The target was a bacterial SCP2 domain-containing protein, possibly a single domain of a longer chain. Its binding site was mostly helical, with hydrophobic side chains among polar and charged ones, and included both ends of the chain.

Target sequence: MEFTALLSFLVSIFDGAAKTNENFKKFLMGHECAIVIKTKDNKLGKRFIFKGGQFSADDALSDFDAAMVWSDETTAFNGMKDGEEGIKRALQNHFVSIDGKVHDFTWFGAVLKFCTT

The binder was a 119-residue nanobody (VHH) that started as: QLQLVESGGGLVQAGGSLRLSCTASGRTNTMGWFRQGPGKEREFVALISSKGNHTYYADSVKGRFTISRDNAKNTLYLQMNSLKSEDTAVYYCAAVVVEEGETLFYIYWGKGTRVTVSS

The two are predicted to dock like this:
């Protein structure tokens, strides 16, 4: 529940910014990728799509350029609610893994920072 | 640890209005409202940027609900007009706080306030 709500909040932030912030639309023109954040069992997650200066999201968890894969819902929420530091601790403790290109996740972080400052 | 406290929920007849408030214990960046109806998943309602200059609404509430904030009071508002029975839910305040250095952020949730819309 909390993990799904957190993912929904992220989708809403990106979707809102893409529709209302012209500087964000220009920022999105700089890179294209599909990012998945999910649980290992593929039961919970979201795909974040950055293409053509636009943002969209769906539930296609197996087709991505990079994925953040959490061991379970509770570890996902506890890690992600603390931002970058929470994710770093989860990586150190092997509660999460990155599948695919690290560069796409640094882009994802930059996008989120743009939208929340 | 930032705390978010919602208020203003209650019982109201369909077609009526309510104003929800959410007071934060400190400064926040992006803030938003979510809701969870009986037997439903928590869903997005509205969000507002740190400065208040960008707002975004779920289609189901657009034109009826207005999100606003008063940064001097660290308070987020949701004005809900033309209420419908499907608006019955627990309403949750959410906030992003970005730490100095711009690489850290935290997401906080309130405990919710109940809104019941009767026919």
């Amino acid at each position: 529940m909390e993990f799904t709500a957190l993912l929904s909040f992220l989708v809403s932030i990106f979707d809102g910014a893409a529709k209302t912030n012209e500087n964000f639309k220009k920022f999105l023109m700089g890179h294209e990728c599909a990012i998945v954040i999910k649980t290992k069992d593929n039961k919970l997650g979201k795909r974040f799509i950055f293409k053509g200066g636009q943002f969209s999201a769906d539930d296609a968890l197996s087709d991505f350029d990079a994925a953040m894969v959490w061991s379970d819902e509770t570890t996902a929420f506890n890690g992600m609610k603390d931002g970058e530091e929470g994710i770093k601790r989860a990586l150190q403790n092997h509660f999460v893994s990155i599948d695919g290109k690290v560069h796409d996740f640094t882009w994802f972080g930059a996008v989120l920072k743009f939208c929340t400052t | 640890q930032l705390q978010l406290v919602e208020s203003g929920g209650g019982l109201v007849q369909a077609g009526g209005s309510l104003r929800l408030s959410c007071t934060a214990s400190g400064r926040t960046n992006t803030m938003g409202w979510f809701r969870q109806g009986p037997g439903k998943e928590r869903e997005f309602v509205a969000l507002i940027s740190s400065k208040g200059n960008h707002t975004y609404y779920a289609d189901s509430v657009k034109g009826r609900f207005t999100i606003s904030r008063d940064n001097a009071k660290n308070t987020l508002y949701l004005q809900m007009n033309s209420l419908k029975s499907e608006d019955t839910a627990v309403y949750y305040c959410a906030a992003v706080v970005v730490e100095e250095g711009e690489t850290l952020f935290y997401i906080y949730w309130g405990k919710g306030t109940r809104v019941t819309v009767s026919s």

Structures and outcomes alike were computed rather than measured, with each substitution's effect inferred from a predicted interface. Each round was compared with the parent, the best design up to that point. Numbering is sequential along each chain and follows no antibody scheme.

## Round 1: E102D

The predicted affinity of the E102D variant came out about even with the parent's, so the parent stayed. In the binder's CDR3, E102 had only grazed target K113, and the shorter aspartate lay near the similarly charged target E84. Neither acid had a strong partner, which may explain the indifference.

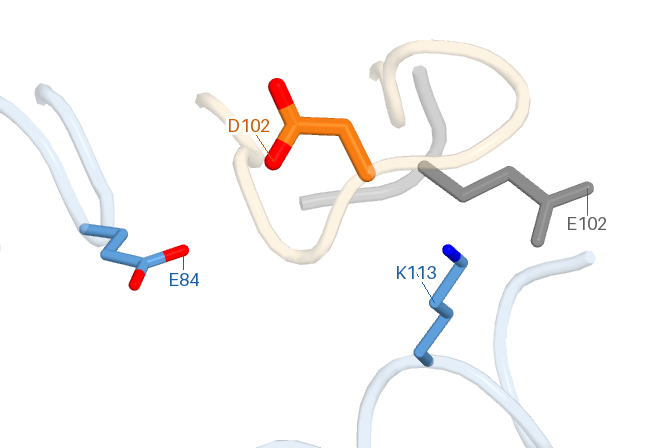
E102D beside target E84 and K113, with the old side chain gray, the new one orange and target residues blue. Dashes in these pictures mark polar contacts in a single prediction; the text counts only contacts that most of the models share.

## Round 2: H54R

In summary, H54R was a predicted improvement, and it was carried forward. The CDR2 histidine had rested against target N21. Arginine kept that contact and also reached target T20, hydrogen bonding to its backbone. Elsewhere, binder E100 gained a salt bridge to target K113 and binder T30 met target I13, so the benefit need not have been local.

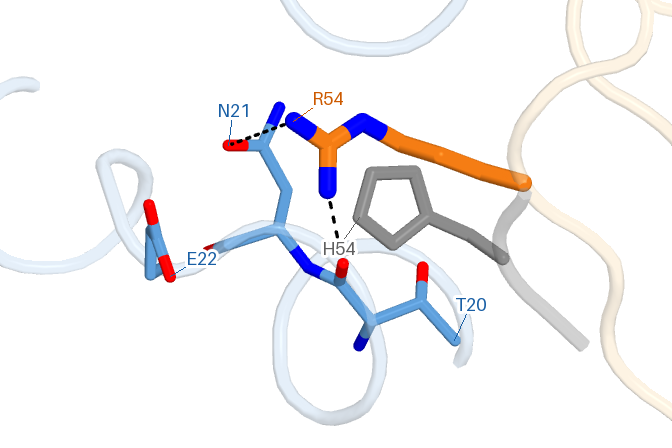
H54R with target T20, N21 and E22.

## Round 3: A94R

What A94R did, basically, was reduce predicted binding, and it was dropped. At the base of CDR3, both side chains lay against target F9. A long, charged residue probably suited this hydrophobic spot less well than alanine did. The salt bridge from binder E100 to target K113 also disappeared.

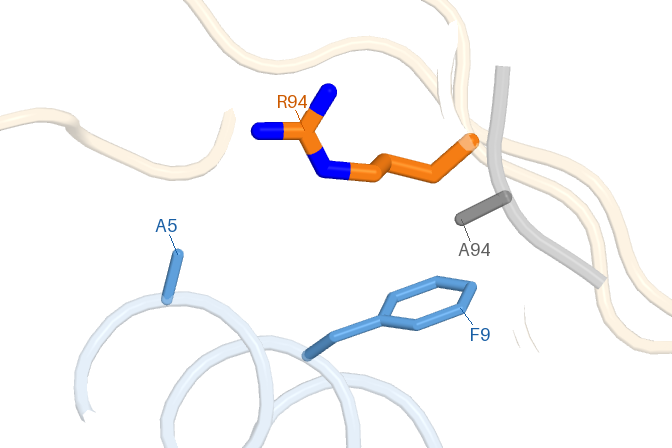
A94R with target A5 and F9.

## Round 4: Y56R

The Y56R mutant was expected to bind less avidly than the parent and was set aside. Just past CDR2, the tyrosine had lain across target D15, G16 and K19. Arginine formed a salt bridge with D15 but brought its positive charge close to K19. That repulsion, or the missing ring, may have outweighed the new pairing.

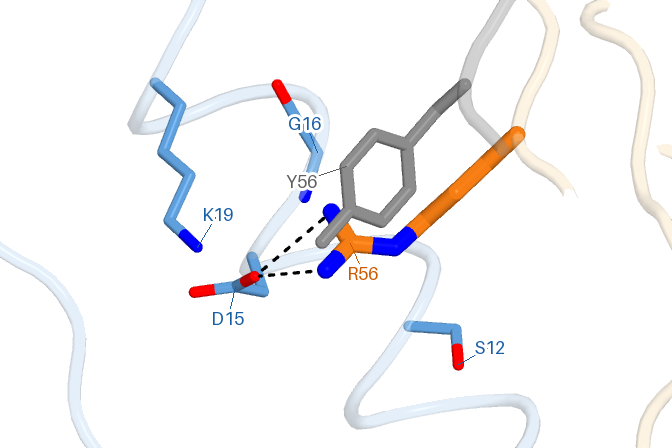
Y56R with target S12, D15, G16 and K19.

## Round 5: Y56E

Set against the parent, the Y56E variant came out behind in computed affinity, so tyrosine stayed. Glutamate touched target G16 but let go of target D15 and K19. Since either charge fared worse, this mixed-charge patch seemed to prefer a broad, neutral ring.

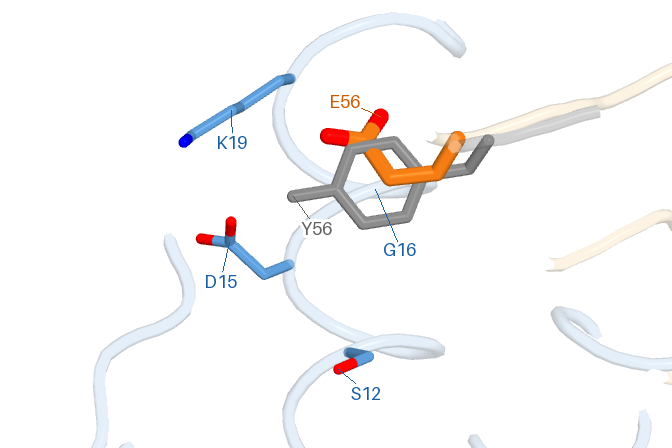
Y56E with target S12, D15, G16 and K19.

## Round 6: R54T

R54T amounted to a modelled improvement and gave the next parent. Threonine gave up arginine's hydrogen bond to target T20 and only brushed target G16 and T20. However, binder T30 and S50 gained hydrogen bonds to the backbone of target T116, and S50 also to that of target T117. A smaller residue may have let these loops settle against the target's C-terminus.

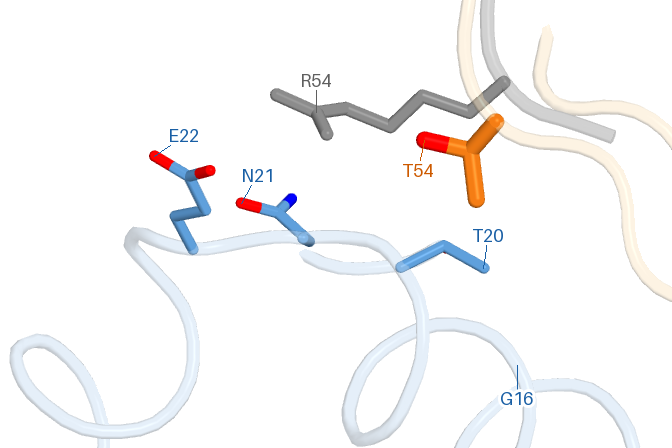
R54T with target G16, T20, N21 and E22.

## Round 7: I107V

Basically, I107V left predicted binding as it was, and it was not adopted. Late in CDR3, isoleucine had contacted target L6, F9 and L10. Valine, one carbon smaller, lost L10 but held the other two, apparently preserving enough hydrophobic contact.

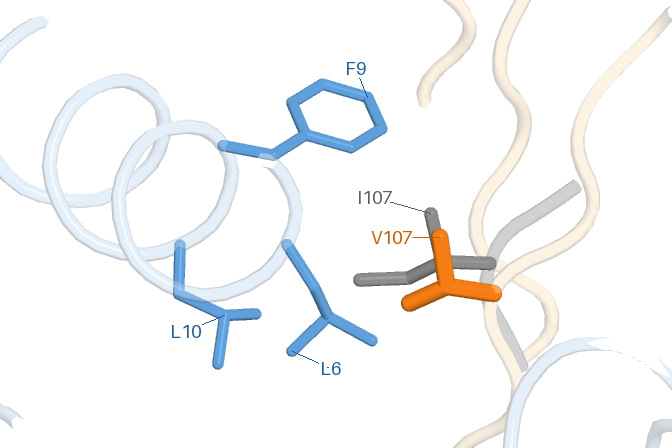
I107V with target L6, F9 and L10.

## Round 8: I107F

The I107F mutant was predicted to bind more avidly than the parent and replaced it. Phenylalanine retained target L6, F9 and L10 and extended to target M80, while its backbone hydrogen bonded to that of target G83. The larger ring plausibly filled the hydrophobic space between the helices more completely.

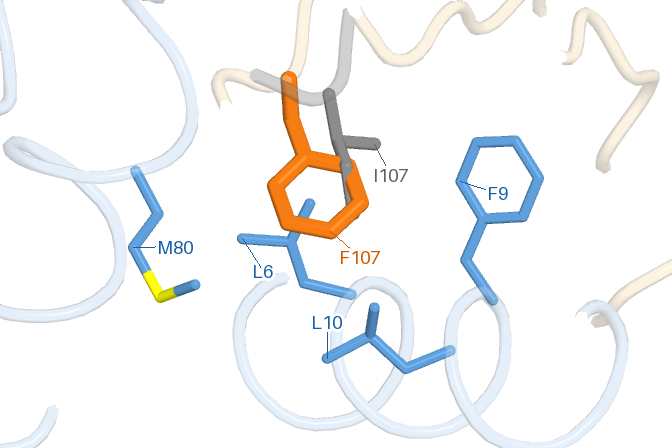
I107F with target L6, F9, L10 and M80.

## Round 9: N29G

The modelled affinity of the N29G variant fell far behind the parent's, and it was discarded. In CDR1, asparagine had leaned on target T116, which glycine hardly reached. The backbone hydrogen bond between binder S50 and target T116 went too. Removing the side chain may have loosened the loop and its hold on the target's C-terminus.

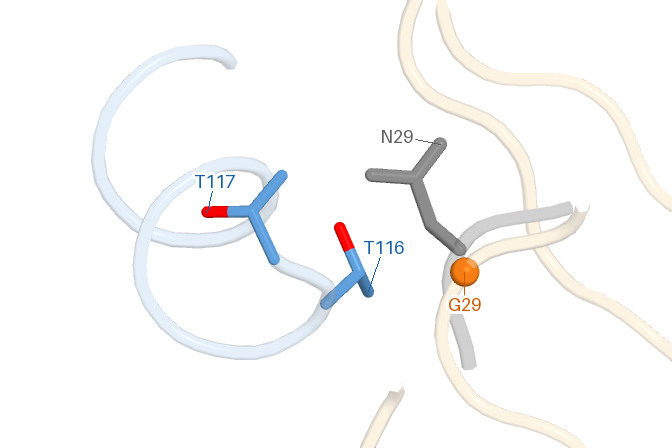
N29G with target T116 and T117.

## Round 10: V98R

Overall, V98R was a large predicted setback and was not kept. This CDR3 valine had nestled against target L112 and K113. Arginine lost L112 and placed a positive charge beside K113. The pose shifted, and binder N29 came away from target T116. Both repulsion and extra bulk were plausible causes.

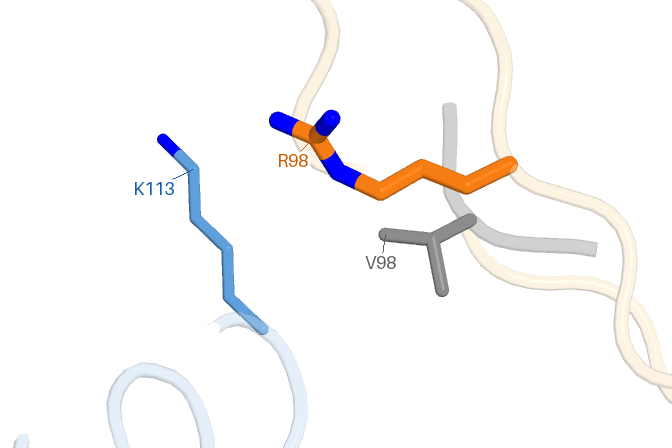
V98R near target K113, with the old binder laid onto the new pose.

## Round 11: S49R

What S49R did was sharply reduce computed binding, so serine stayed. In CDR2, it had touched target T116 and hydrogen bonded to the backbone of target T117. Arginine merely skimmed target N21 and F114 through T117, and binder T30 lost its backbone hydrogen bond to target T116. The long side chain probably could not fit where serine had approached closely.

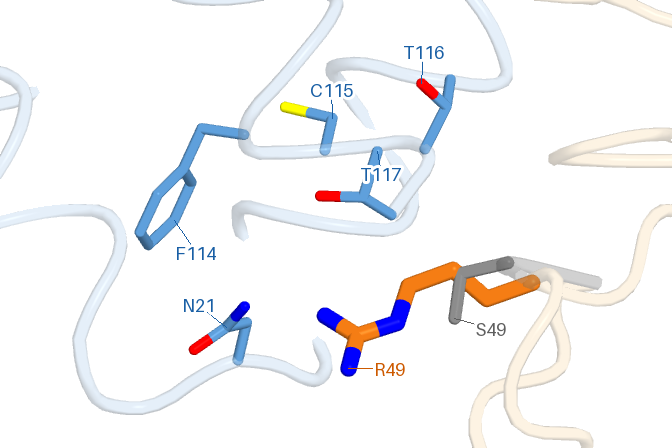
S49R with target N21 and F114 through T117.

## Round 12: N29S

The N29S mutant was expected to bind far less avidly than the parent and was dropped. Serine still lay against target T116, as asparagine had, so that contact did not explain the result. Neighbouring binder T30 lost its backbone hydrogen bond to T116, hinting that asparagine helped shape the loop.

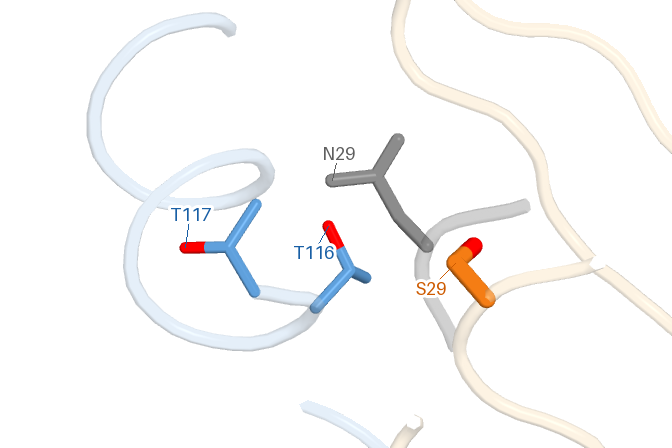
N29S with target T116 and T117.

## Round 13: T30A

In predicted affinity, the T30A variant trailed the parent by a wide margin, and threonine was retained. This CDR1 residue had contacted target F9, I13 and T116 and shared a backbone hydrogen bond with T116. Alanine kept only the packing against T116 and was probably too small to bridge the target's first helix and C-terminus.

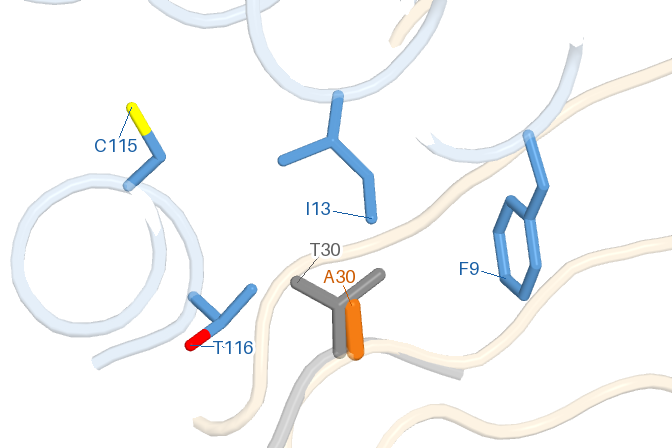
T30A with target F9, I13, C115 and T116.

## Round 14: L104W

In summary, L104W was a computed improvement, and it was carried forward. The CDR3 leucine had made no consistent contact in the parent. Tryptophan fitted against target M68, M80, G83, E84, I87 and F108 and hydrogen bonded to the backbone of M80. The pose shifted, costing binder T30 its contact with target F9 and its hydrogen bond to target T116. Filling a largely hydrophobic pocket apparently more than compensated.

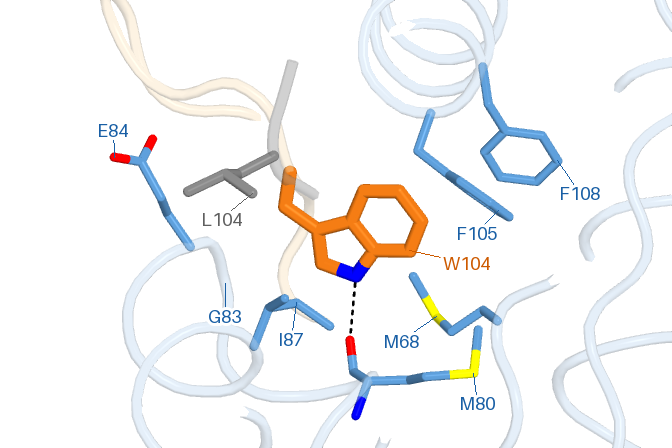
L104W with target M68, M80, G83, E84, I87, F105 and F108.

## Round 15: Y106K

In essence, Y106K weakened predicted binding, and the parent stood. The CDR3 tyrosine had covered target D82 and G83. Lysine touched only D82 and formed no salt bridge despite its opposite charge. A flat ring seemed the better match for this turn in the target.

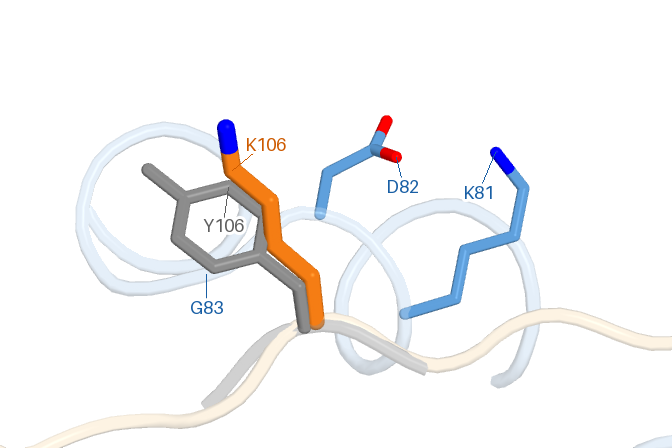
Y106K with target K81, D82 and G83.

## Round 16: N29G

The N29G mutant, now made on the parent carrying W104, was predicted to bind far less avidly and was discarded. Contact with target T116 again almost vanished, and the pose shifted. A new salt bridge from binder R42 to target E2 did not rescue it. Asparagine thus appeared to matter in both backgrounds.

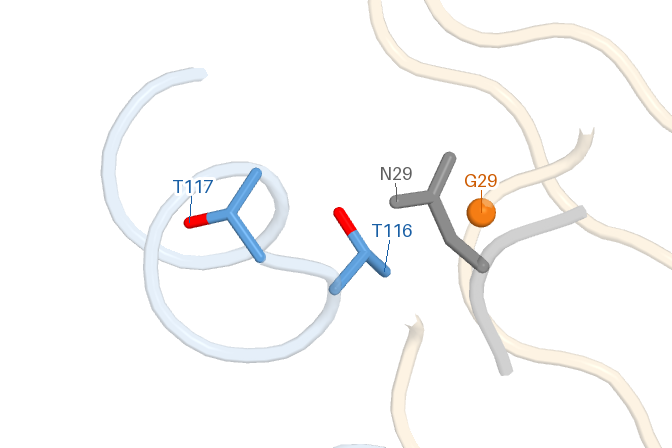
N29G with target T116 and T117.

## Round 17: K51R

The computed affinity of the K51R variant came out roughly level with the parent's, so lysine stayed. At this CDR2 position, both residues only grazed target T117. Exchanging one long, positive side chain for another at the edge of the interface presumably changed little.

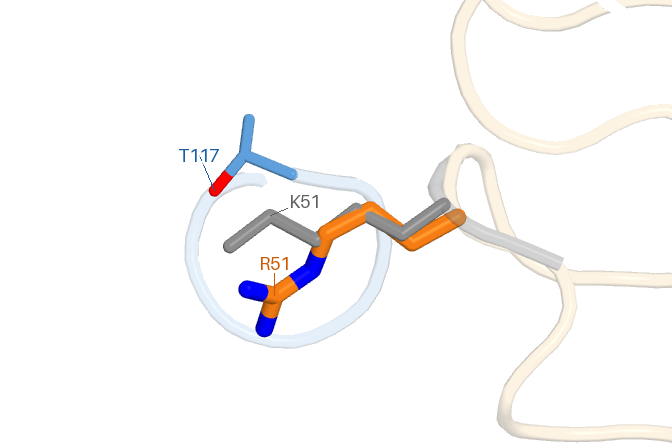
K51R with target T117.

## The best design

The best design came from round 14 and ranked far above the start in predicted binding, with a confidently modelled interface. It carried H54T (by way of arginine), L104W and I107F.

Final sequence: QLQLVESGGGLVQAGGSLRLSCTASGRTNTMGWFRQGPGKEREFVALISSKGNTTYYADSVKGRFTISRDNAKNTLYLQMNSLKSEDTAVYYCAAVVVEEGETWFYFYWGKGTRVTVSS

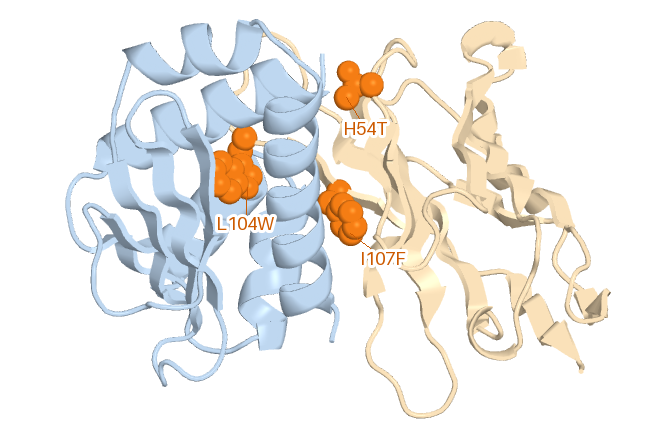
The final complex, with the target pale blue, the binder pale orange and the side chains that differ from the start as orange spheres.

## What the predictions favored

The predictions favored large aromatic side chains in CDR3 against the target's hydrophobic surface. Binder W104 occupied the pocket around target M68, M80, I87 and F108, while binder F107 finished against target L6, F9, F77 and K81. Binder F105 and F107 also made backbone hydrogen bonds to target G83 and K81, respectively. Binder F34, F44, L47, V96 and W109 covered the target's first helix, although these positions were never varied.

Near the target's C-terminus, the preference was for compact polar residues: binder N29, T30 and S49. Every replacement tried there was a large predicted setback, whether bigger or smaller. Tyrosine was favored at binder position 56, across target D15 and K19, and at position 106, over target D82 and G83. Threonine did best of the residues tried at position 54, while positions 51 and 102 tolerated conservative swaps.

The predictions argued against trimming binder N29 or T30, putting arginine in place of binder S49, A94 or V98, and trading either tyrosine for a charged residue, even where an opposite charge lay nearby on the target.